Engineer: How does a nanobody grip a surface where strand backbone and small polar side chains lie among greasy patches and scattered charges? The target is a DUF2007 domain-containing protein from Acidobacteriota.

Its sequence: MKSLDLIAVSTFRSTADARMAKGILDEAGIESMIRSDNAGGMYPAIAGADLLVRAEDGERAAHALQRRHHRSQRQ

The starting nanobody, numbered sequentially rather than by an antibody scheme: QWQLVESGGGLVQAGGSLRLSCTASGFTFSLYRMGWYRQTAGNEREWVAFIDIASGTHYADSVEGRFTISRDNAKNTVYLQMNSLKPEDTAVYYCAAIRLSEGAGGVEEYWGQGTPVTVSS

Co-folded model of the target and the binder:
Amino acid sequence: MKSLDLIAVSTFRSTADARMAKGILDEAGIESMIRSDNAGGMYPAIAGADLLVRAEDGERAAHALQRRHHRSQRQ
Amino acid sequence: QWQLVESGGGLVQAGGSLRLSCTASGFTFSLYRMGWYRQTAGNEREWVAFIDIASGTHYADSVEGRFTISRDNAKNTVYLQMNSLKPEDTAVYYCAAIRLSEGAGGVEEYWGQGTPVTVSS
Repeated sequence: MKSLDLIAVSTFRSTADARMAKGILDEAGIESMIRSDNAGGMYPAIAGADLLVRAEDGERAAHALQRRHHRSQRQ
Repeated sequence: QWQLVESGGGLVQAGGSLRLSCTASGFTFSLYRMGWYRQTAGNEREWVAFIDIASGTHYADSVEGRFTISRDNAKNTVYLQMNSLKPEDTAVYYCAAIRLSEGAGGVEEYWGQGTPVTVSS
């Protein structure tokens, strides 16, 4: 059973990128944490840092980050 | 009960294209990282691509530039567009839904039954 129910909303190749994304969530009032020591790399070796949120915040967090991932962010 | 159903596999000539689909039910699709994996006989399952819940995409080196993963949360569906196919892409392709959680190293995984893809030369 998951006592904290934190989920990875996005994965980044660097902690710098993860901190930028965390800043977006902070501005949106969404608590988040960065986990840079990915436990065992159960998934692809590209995982450098996961940005975690409470599961109840998952969709709101994804939406906030997606506005930054939209093609308009390619300025 | 949860379900992942792949479709879109088949036989195609080298250089051709296929689009795989995977439709989910029985869990909150928007909160799961979605991925595609493939396996040939006698070998370990190989990661191909994943898309996180914020729609960030990641690809294995062998497919980057040729394959595109996407998701449609309104349809509970993830797609893999496979272009410029090579005989080496021949495999059974599996859809996976993955939720990484904090704590006891918990990983919640759901796997589809696979859809075969054959690329002839």

Analyst: All structures and binding outcomes here come from computer prediction, with nothing measured in the lab. At the start, the binder's CDR2 and CDR3 loops form backbone hydrogen bonds with the target strand running from Leu6 to Phe12, while CDR1 reaches the target's Asp50 and Glu59. Each variant is built on and compared with the baseline, the best design so far.

Engineer: What is the effect of changing the binder's alanine 54 to serine and leucine 100 to aspartate?

Analyst: Unfavourable: predicted binding suffers. Ala54 rests against the target's Ala62 and Leu65, and Leu100 against its Tyr43. Adding polarity at these nonpolar contacts may be costly, but the variant has no reliable placement to show it.

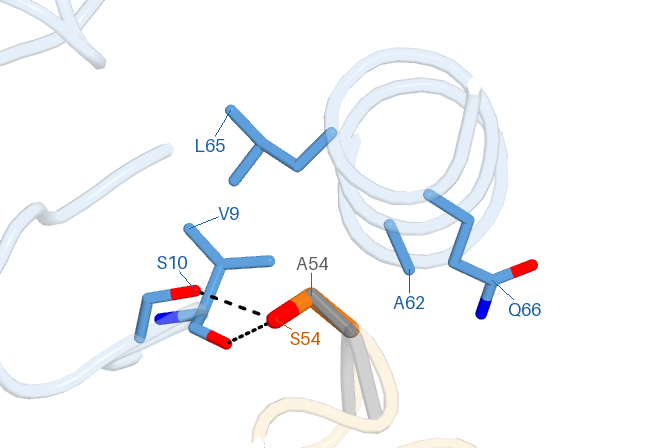
Alanine 54 to serine near target Val9, Ala62 and Leu65, with the old side chain gray, the new one orange and target residues blue. The close-ups each come from a single predicted structure, whose polar contacts are dashed; some don't hold up in repeat predictions, and the text doesn't count them.

Engineer: Good or bad for binding: arginine 33 to glycine with aspartate 52 to glycine?

Analyst: Very bad, by prediction. Arg33 hydrogen-bonds to target Thr11 and pairs with target Asp50, while Asp52 bonds to the target's Ser10 and Thr11 backbone. Glycines remove both side chains, and no convincing complex emerges.

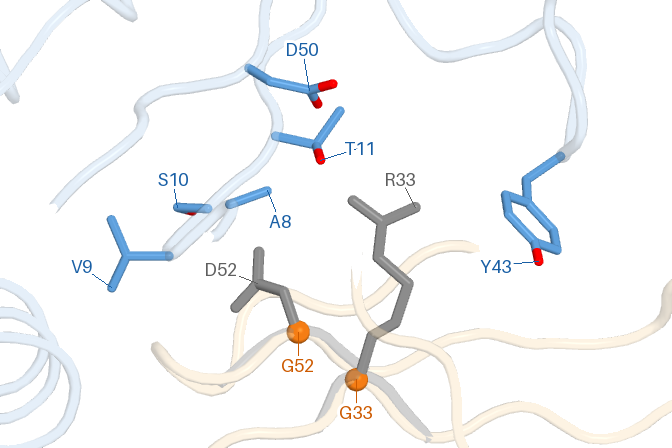
Arginine 33 and aspartate 52 to glycine, overlaid on the earlier pose near target Ser10, Thr11 and Asp50.

Engineer: Which way does affinity move with leucine 31 to phenylalanine and arginine 33 to leucine?

Analyst: Sharply downward in the prediction. Leu31 fits against target Ile7 and Gly58, where a ring may be too bulky, and leucine cannot make Arg33's polar bonds. The variant's position is uncertain, so both explanations are inferences.

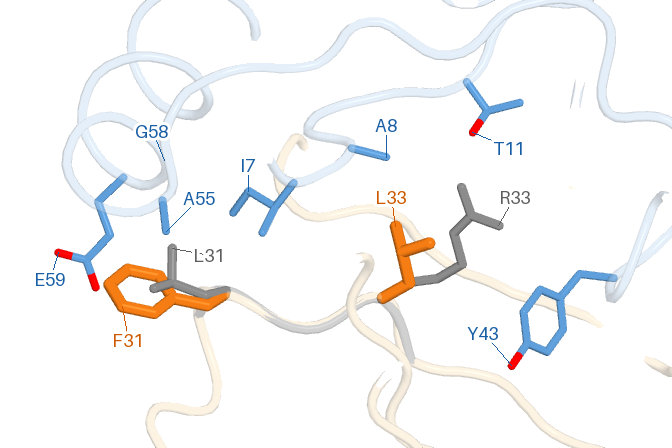
Leucine 31 to phenylalanine and arginine 33 to leucine, overlaid on the earlier pose near target Ile7, Thr11 and Gly58.

Engineer: Would phenylalanine 50 to tryptophan and glutamate 109 to isoleucine leave binding unaffected?

Analyst: No, it is expected to drop. Phe50 lies against target Pro44 and Ile46, and Glu109 hydrogen-bonds to target Tyr43. Isoleucine cannot keep that bond and tryptophan may crowd the loop, though there is no dependable structure to check.

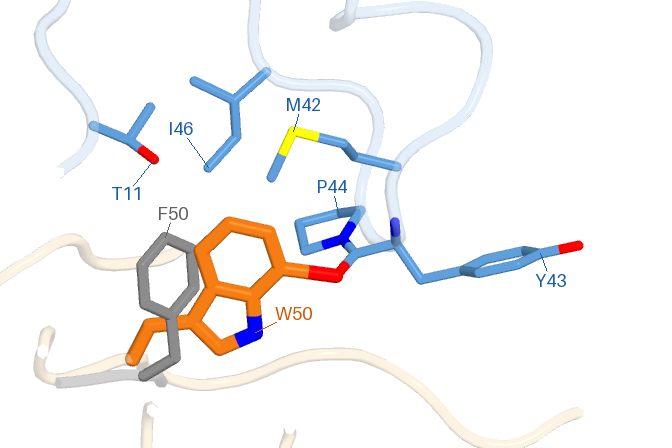
Phenylalanine 50 to tryptophan beside target Tyr43, Pro44 and Ile46.

Engineer: Would a variant with phenylalanine 50 to aspartate and alanine 54 to valine bind less well than the baseline?

Analyst: Yes, far less well as modelled, with no clear binding arrangement. Aspartate would put charge against the target's nonpolar Pro44 and Ile46, and valine would add bulk beside its helix. Either could be responsible.

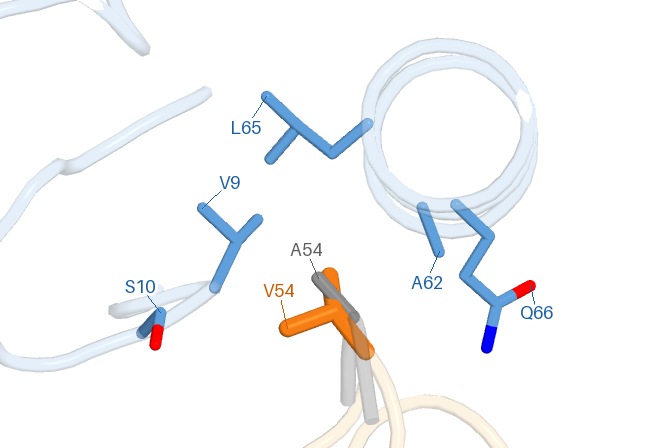
Alanine 54 to valine beside target Val9, Ala62 and Leu65.

Engineer: After leucine 100 to isoleucine and glutamate 102 to leucine, how does the binder compare?

Analyst: It is predicted to bind better, and both changes enter the baseline. The backbone bonds to target Ala8 and Leu6 persist. Ile100 touches target Ala39 as well as Tyr43, and Leu102 adds target Met33 and Arg35 to its contacts with Leu6 and Leu52. Broader nonpolar packing plausibly outweighs the losses, which include Glu109's bond to target Tyr43.

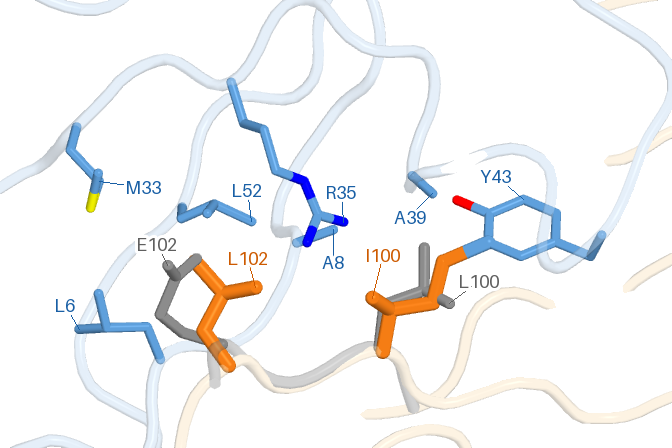
Leucine 100 to isoleucine and glutamate 102 to leucine among target Leu6, Met33, Arg35, Ala39, Tyr43 and Leu52.

Engineer: How would you characterise arginine 99 to lysine with leucine 102 to aspartate?

Analyst: As unfavourable for computed binding. Lys99 still touches target Ile7 but lacks arginine's salt bridge to target Asp5. Asp102 gains a salt bridge to target Arg35 while leaving its Met33 and Leu52. The new charge pair apparently does not repay those losses.

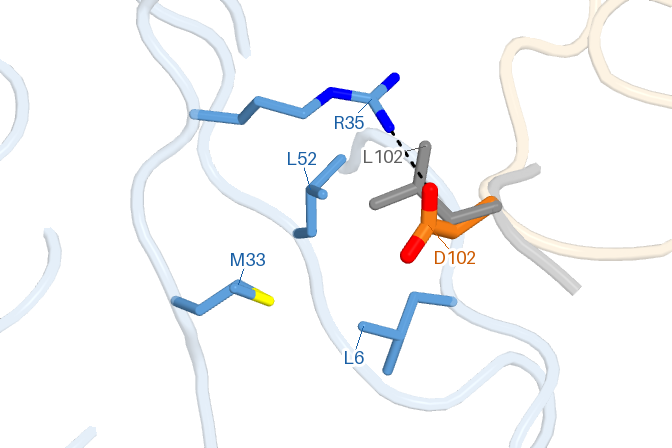
Leucine 102 to aspartate among target Leu6, Met33, Arg35 and Leu52.

Engineer: Is arginine 33 to phenylalanine with serine 55 to glycine good or bad?

Analyst: Neither: predicted binding is about the same, so the baseline stays. Phe33 gives up arginine's polar bonds, including the bridge to target Asp50, and lies along the target's Ala8 to Thr11. Gly55 loses a hydrogen bond to target Gln66. The ring's packing may compensate.

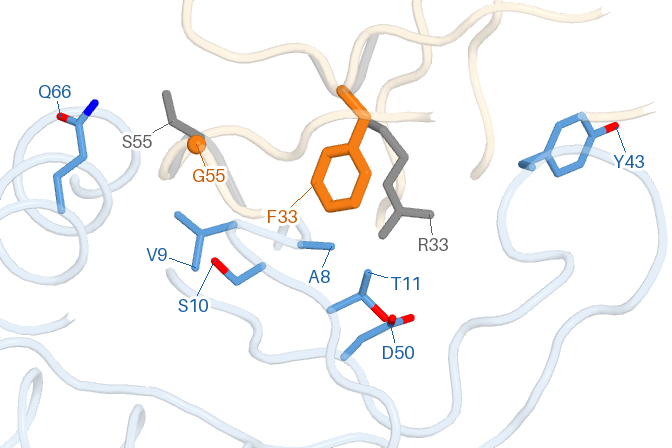
Arginine 33 to phenylalanine and serine 55 to glycine, with target Ala8 to Thr11, Asp50 and Gln66.

Engineer: Where does affinity go with isoleucine 100 to tryptophan and glycine 103 to threonine?

Analyst: Downward, as computed. Trp100 loses the backbone bond to target Ala8 and moves onto the target's Leu6, Arg35 and Leu52, while Leu102 loses the latter two. Thr103 trades a backbone bond with target Leu4 for one to Asp5. The large ring seems to displace its neighbour.

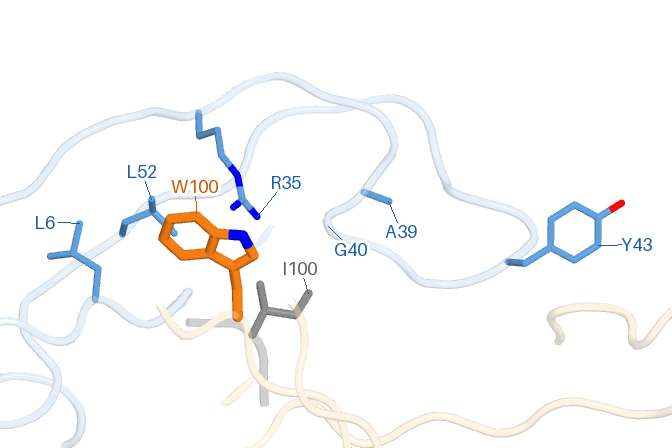
Isoleucine 100 to tryptophan among target Leu6, Arg35, Tyr43 and Leu52.

Engineer: Is binding unaffected by leucine 31 to lysine and histidine 58 to glutamine?

Analyst: No, modelled binding drops. Lys31 leaves target Ile7 and Gly58, and neighbouring Ser30 loses target Glu59. Gln58 keeps the bond to the target's Thr11 backbone but lacks histidine's packing on Thr11 and Ile46. Lost packing at either position could explain it.

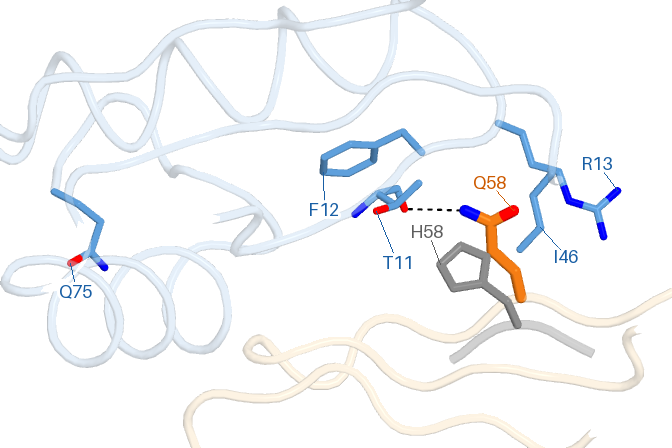
Histidine 58 to glutamine near target Thr11, Arg13 and Ile46.

Engineer: Would isoleucine 98 to asparagine with valine 107 to tyrosine weaken binding?

Analyst: No, it is expected to bind about as well, and the baseline is retained. Asn98 shifts from target Tyr43 to Met42. Tyr107 exchanges packing on target Met42 for a bond to its backbone and contact with Gly41. This target loop appears to accept alternative arrangements.

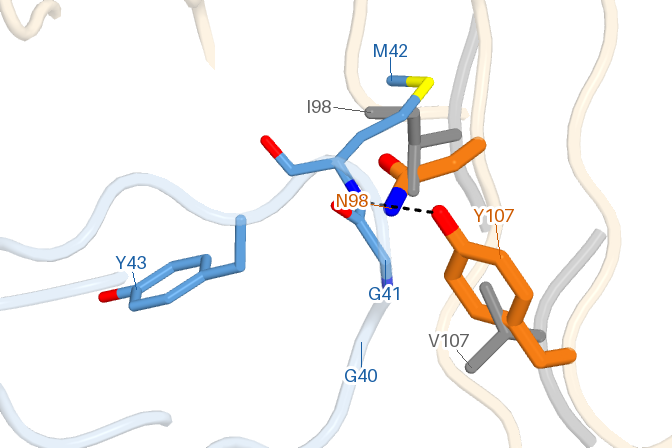
Isoleucine 98 to asparagine and valine 107 to tyrosine beside target Gly41, Met42 and Tyr43.

Engineer: Following aspartate 52 to serine and isoleucine 100 to tyrosine, how does binding compare?

Analyst: It is predicted to be far worse. Serine may be too short for Asp52's bonds to target Ser10 and Thr11, and tyrosine too large where Ile100 meets target Ala8. The complex is too uncertain to distinguish these possibilities.

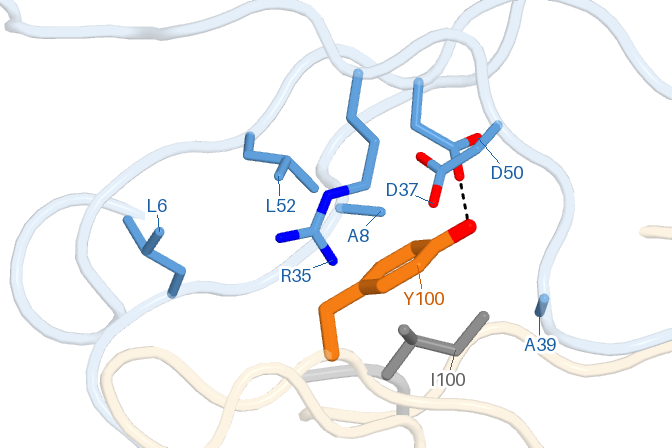
Isoleucine 100 to tyrosine near target Ala8, Arg35, Ala39 and Leu52.

Engineer: What effect do aspartate 52 to glutamate and serine 101 to aspartate have?

Analyst: Computed binding suffers greatly, and no trustworthy placement results. Glutamate keeps the charge but may overshoot target Ser10 and Thr11. Ser101 only grazes the target's Asp5 to Ile7, yet an acid there could repel Asp5.

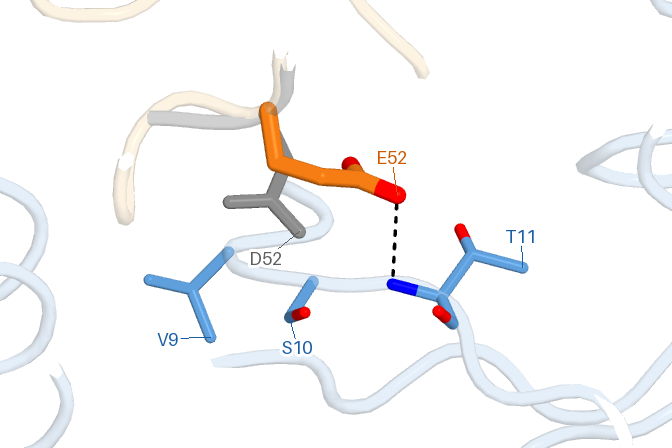
Aspartate 52 to glutamate beside target Val9, Ser10 and Thr11.

Engineer: Good or bad: leucine 31 to lysine with arginine 33 to phenylalanine?

Analyst: Very bad in the prediction, with the binder's position unresolved. Phe33 is tolerated alongside Gly55, so suspicion falls on losing Leu31's fit against target Ile7 and Gly58. Removing Arg33's polar bonds at the same time may compound that loss.

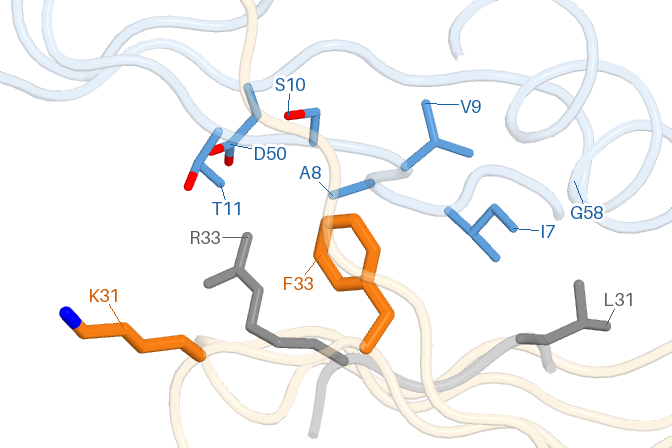
Leucine 31 to lysine and arginine 33 to phenylalanine, overlaid on the earlier pose near target Ile7, Thr11, Asp50 and Gly58.

Engineer: Which direction does affinity take with serine 30 to arginine and leucine 31 to tyrosine?

Analyst: Predicted affinity falls. Arg30 replaces a hydrogen bond to target Glu59 with a salt bridge, but Tyr31 loses target Gly58, keeping only Ile7. Elsewhere, Arg33 and Phe50 lose packing on target Tyr43 and Ile46 respectively. A poorer fit may outweigh the added attraction.

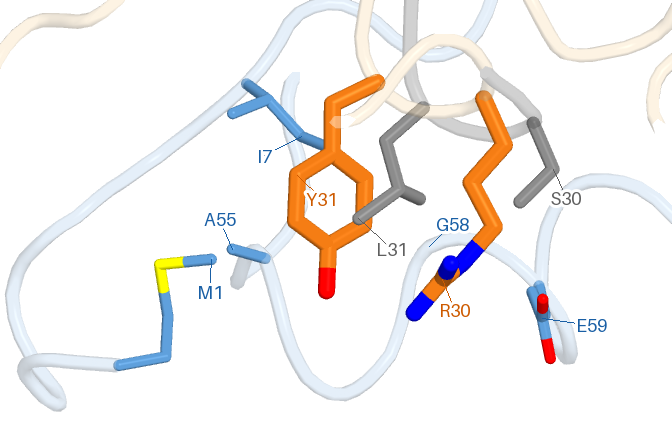
Serine 30 to arginine and leucine 31 to tyrosine near target Ile7, Gly58 and Glu59.

Engineer: Would arginine 33 to tyrosine and glycine 103 to serine leave binding as it is?

Analyst: No, predicted binding rises greatly, and both join the baseline. Tyr33 gives up the bridge to target Asp50 but covers the target's Ala8 to Thr11 and Tyr43. It also hydrogen-bonds to target Thr11 and to the backbone of Ser10 and Thr11. Ser103 loses the backbone bond to target Leu4 and only brushes Asp5. The contacts point to tyrosine's combination of ring and hydroxyl, although no variant isolates it.

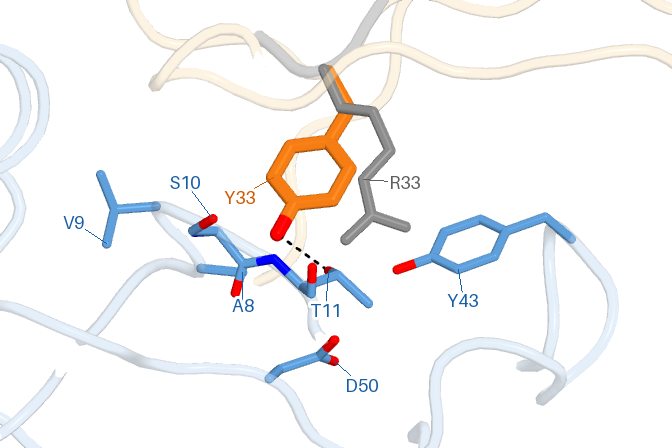
Arginine 33 to tyrosine with target Ala8 to Thr11, Tyr43 and Asp50.

Engineer: Would a variant with tyrosine 33 to phenylalanine and isoleucine 100 to leucine bind less well?

Analyst: Yes, far less well by prediction. Phe33 keeps the ring's packing but none of tyrosine's hydrogen bonds, and Asp52 loses its bond to the target's Thr11 backbone. Leu100 holds target Ala8 but leaves Tyr43. This supports a role for the hydroxyl, though position 100 may share the cost.

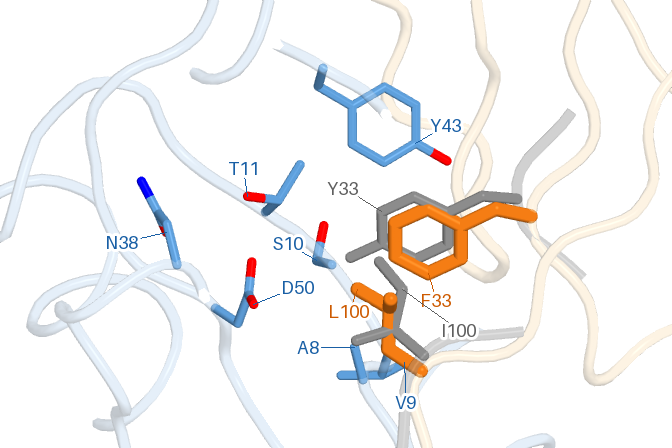
Tyrosine 33 to phenylalanine and isoleucine 100 to leucine near target Ala8, Ser10, Thr11 and Tyr43.

Engineer: With leucine 31 to asparagine and alanine 54 to leucine, how does the binder compare?

Analyst: Its modelled binding is far worse. Asn31 keeps target Ile7 but loses Gly58, and Ser30 lets go of target Glu59. Leu54 shifts onto the target's Val9 and Ser10, losing Leu65 and a bond to Gln66. That suggests little spare room beside the helix.

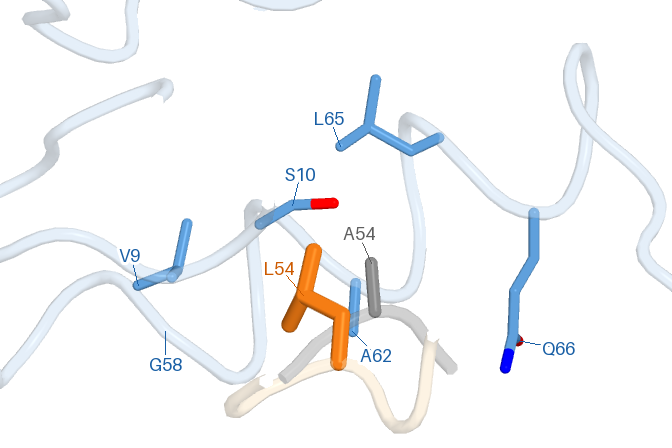
Alanine 54 to leucine among target Val9, Ser10, Ala62, Leu65 and Gln66.

Engineer: Which design is best overall?

Analyst: The one carrying arginine 33 to tyrosine, leucine 100 to isoleucine, glutamate 102 to leucine and glycine 103 to serine. It is predicted to bind far better than the start, with moderate confidence in its interface.

Its sequence: QWQLVESGGGLVQAGGSLRLSCTASGFTFSLYYMGWYRQTAGNEREWVAFIDIASGTHYADSVEGRFTISRDNAKNTVYLQMNSLKPEDTAVYYCAAIRISLSAGGVEEYWGQGTPVTVSS

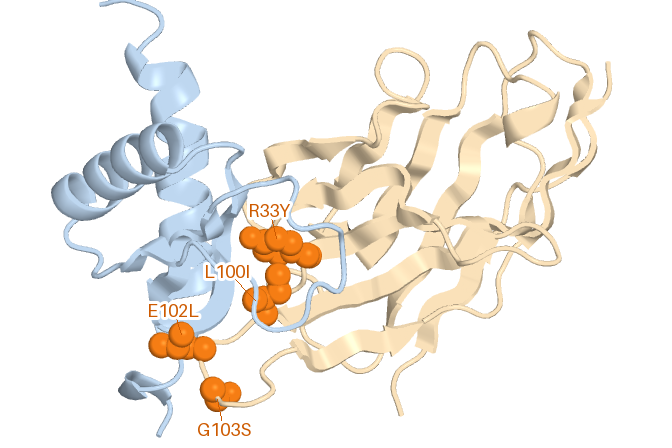
The whole final complex, with the target pale blue, the binder pale orange and side chains that differ from the start as orange spheres.

Engineer: What does this target want from a binder?

Analyst: The predictions favour a binder that follows the target's strand, with backbone bonds from binder positions 102, 100 and 54 to target Leu6, Ala8 and Val9. They favour tyrosine at 33 and aspartate at 52 to hydrogen-bond with target Ser10 and Thr11. Around these, aliphatic side chains fare best: Leu31 against target Ile7 and Gly58, a small Ala54 beside the helix, Ile100 against target Ala8 and Tyr43, and Leu102 on the patch around target Met33 and Leu52. Binder positions 55, 98 and 107 look more forgiving.

Because the changes come in pairs, each preference is an inference. Still, the predictions argue against aromatic rings at 31 or 100, polar replacements at 31, larger residues at 54, acids at 50, 100 or 102, and replacing Asp52. They also give no support to trading a close nonpolar fit for a new salt bridge.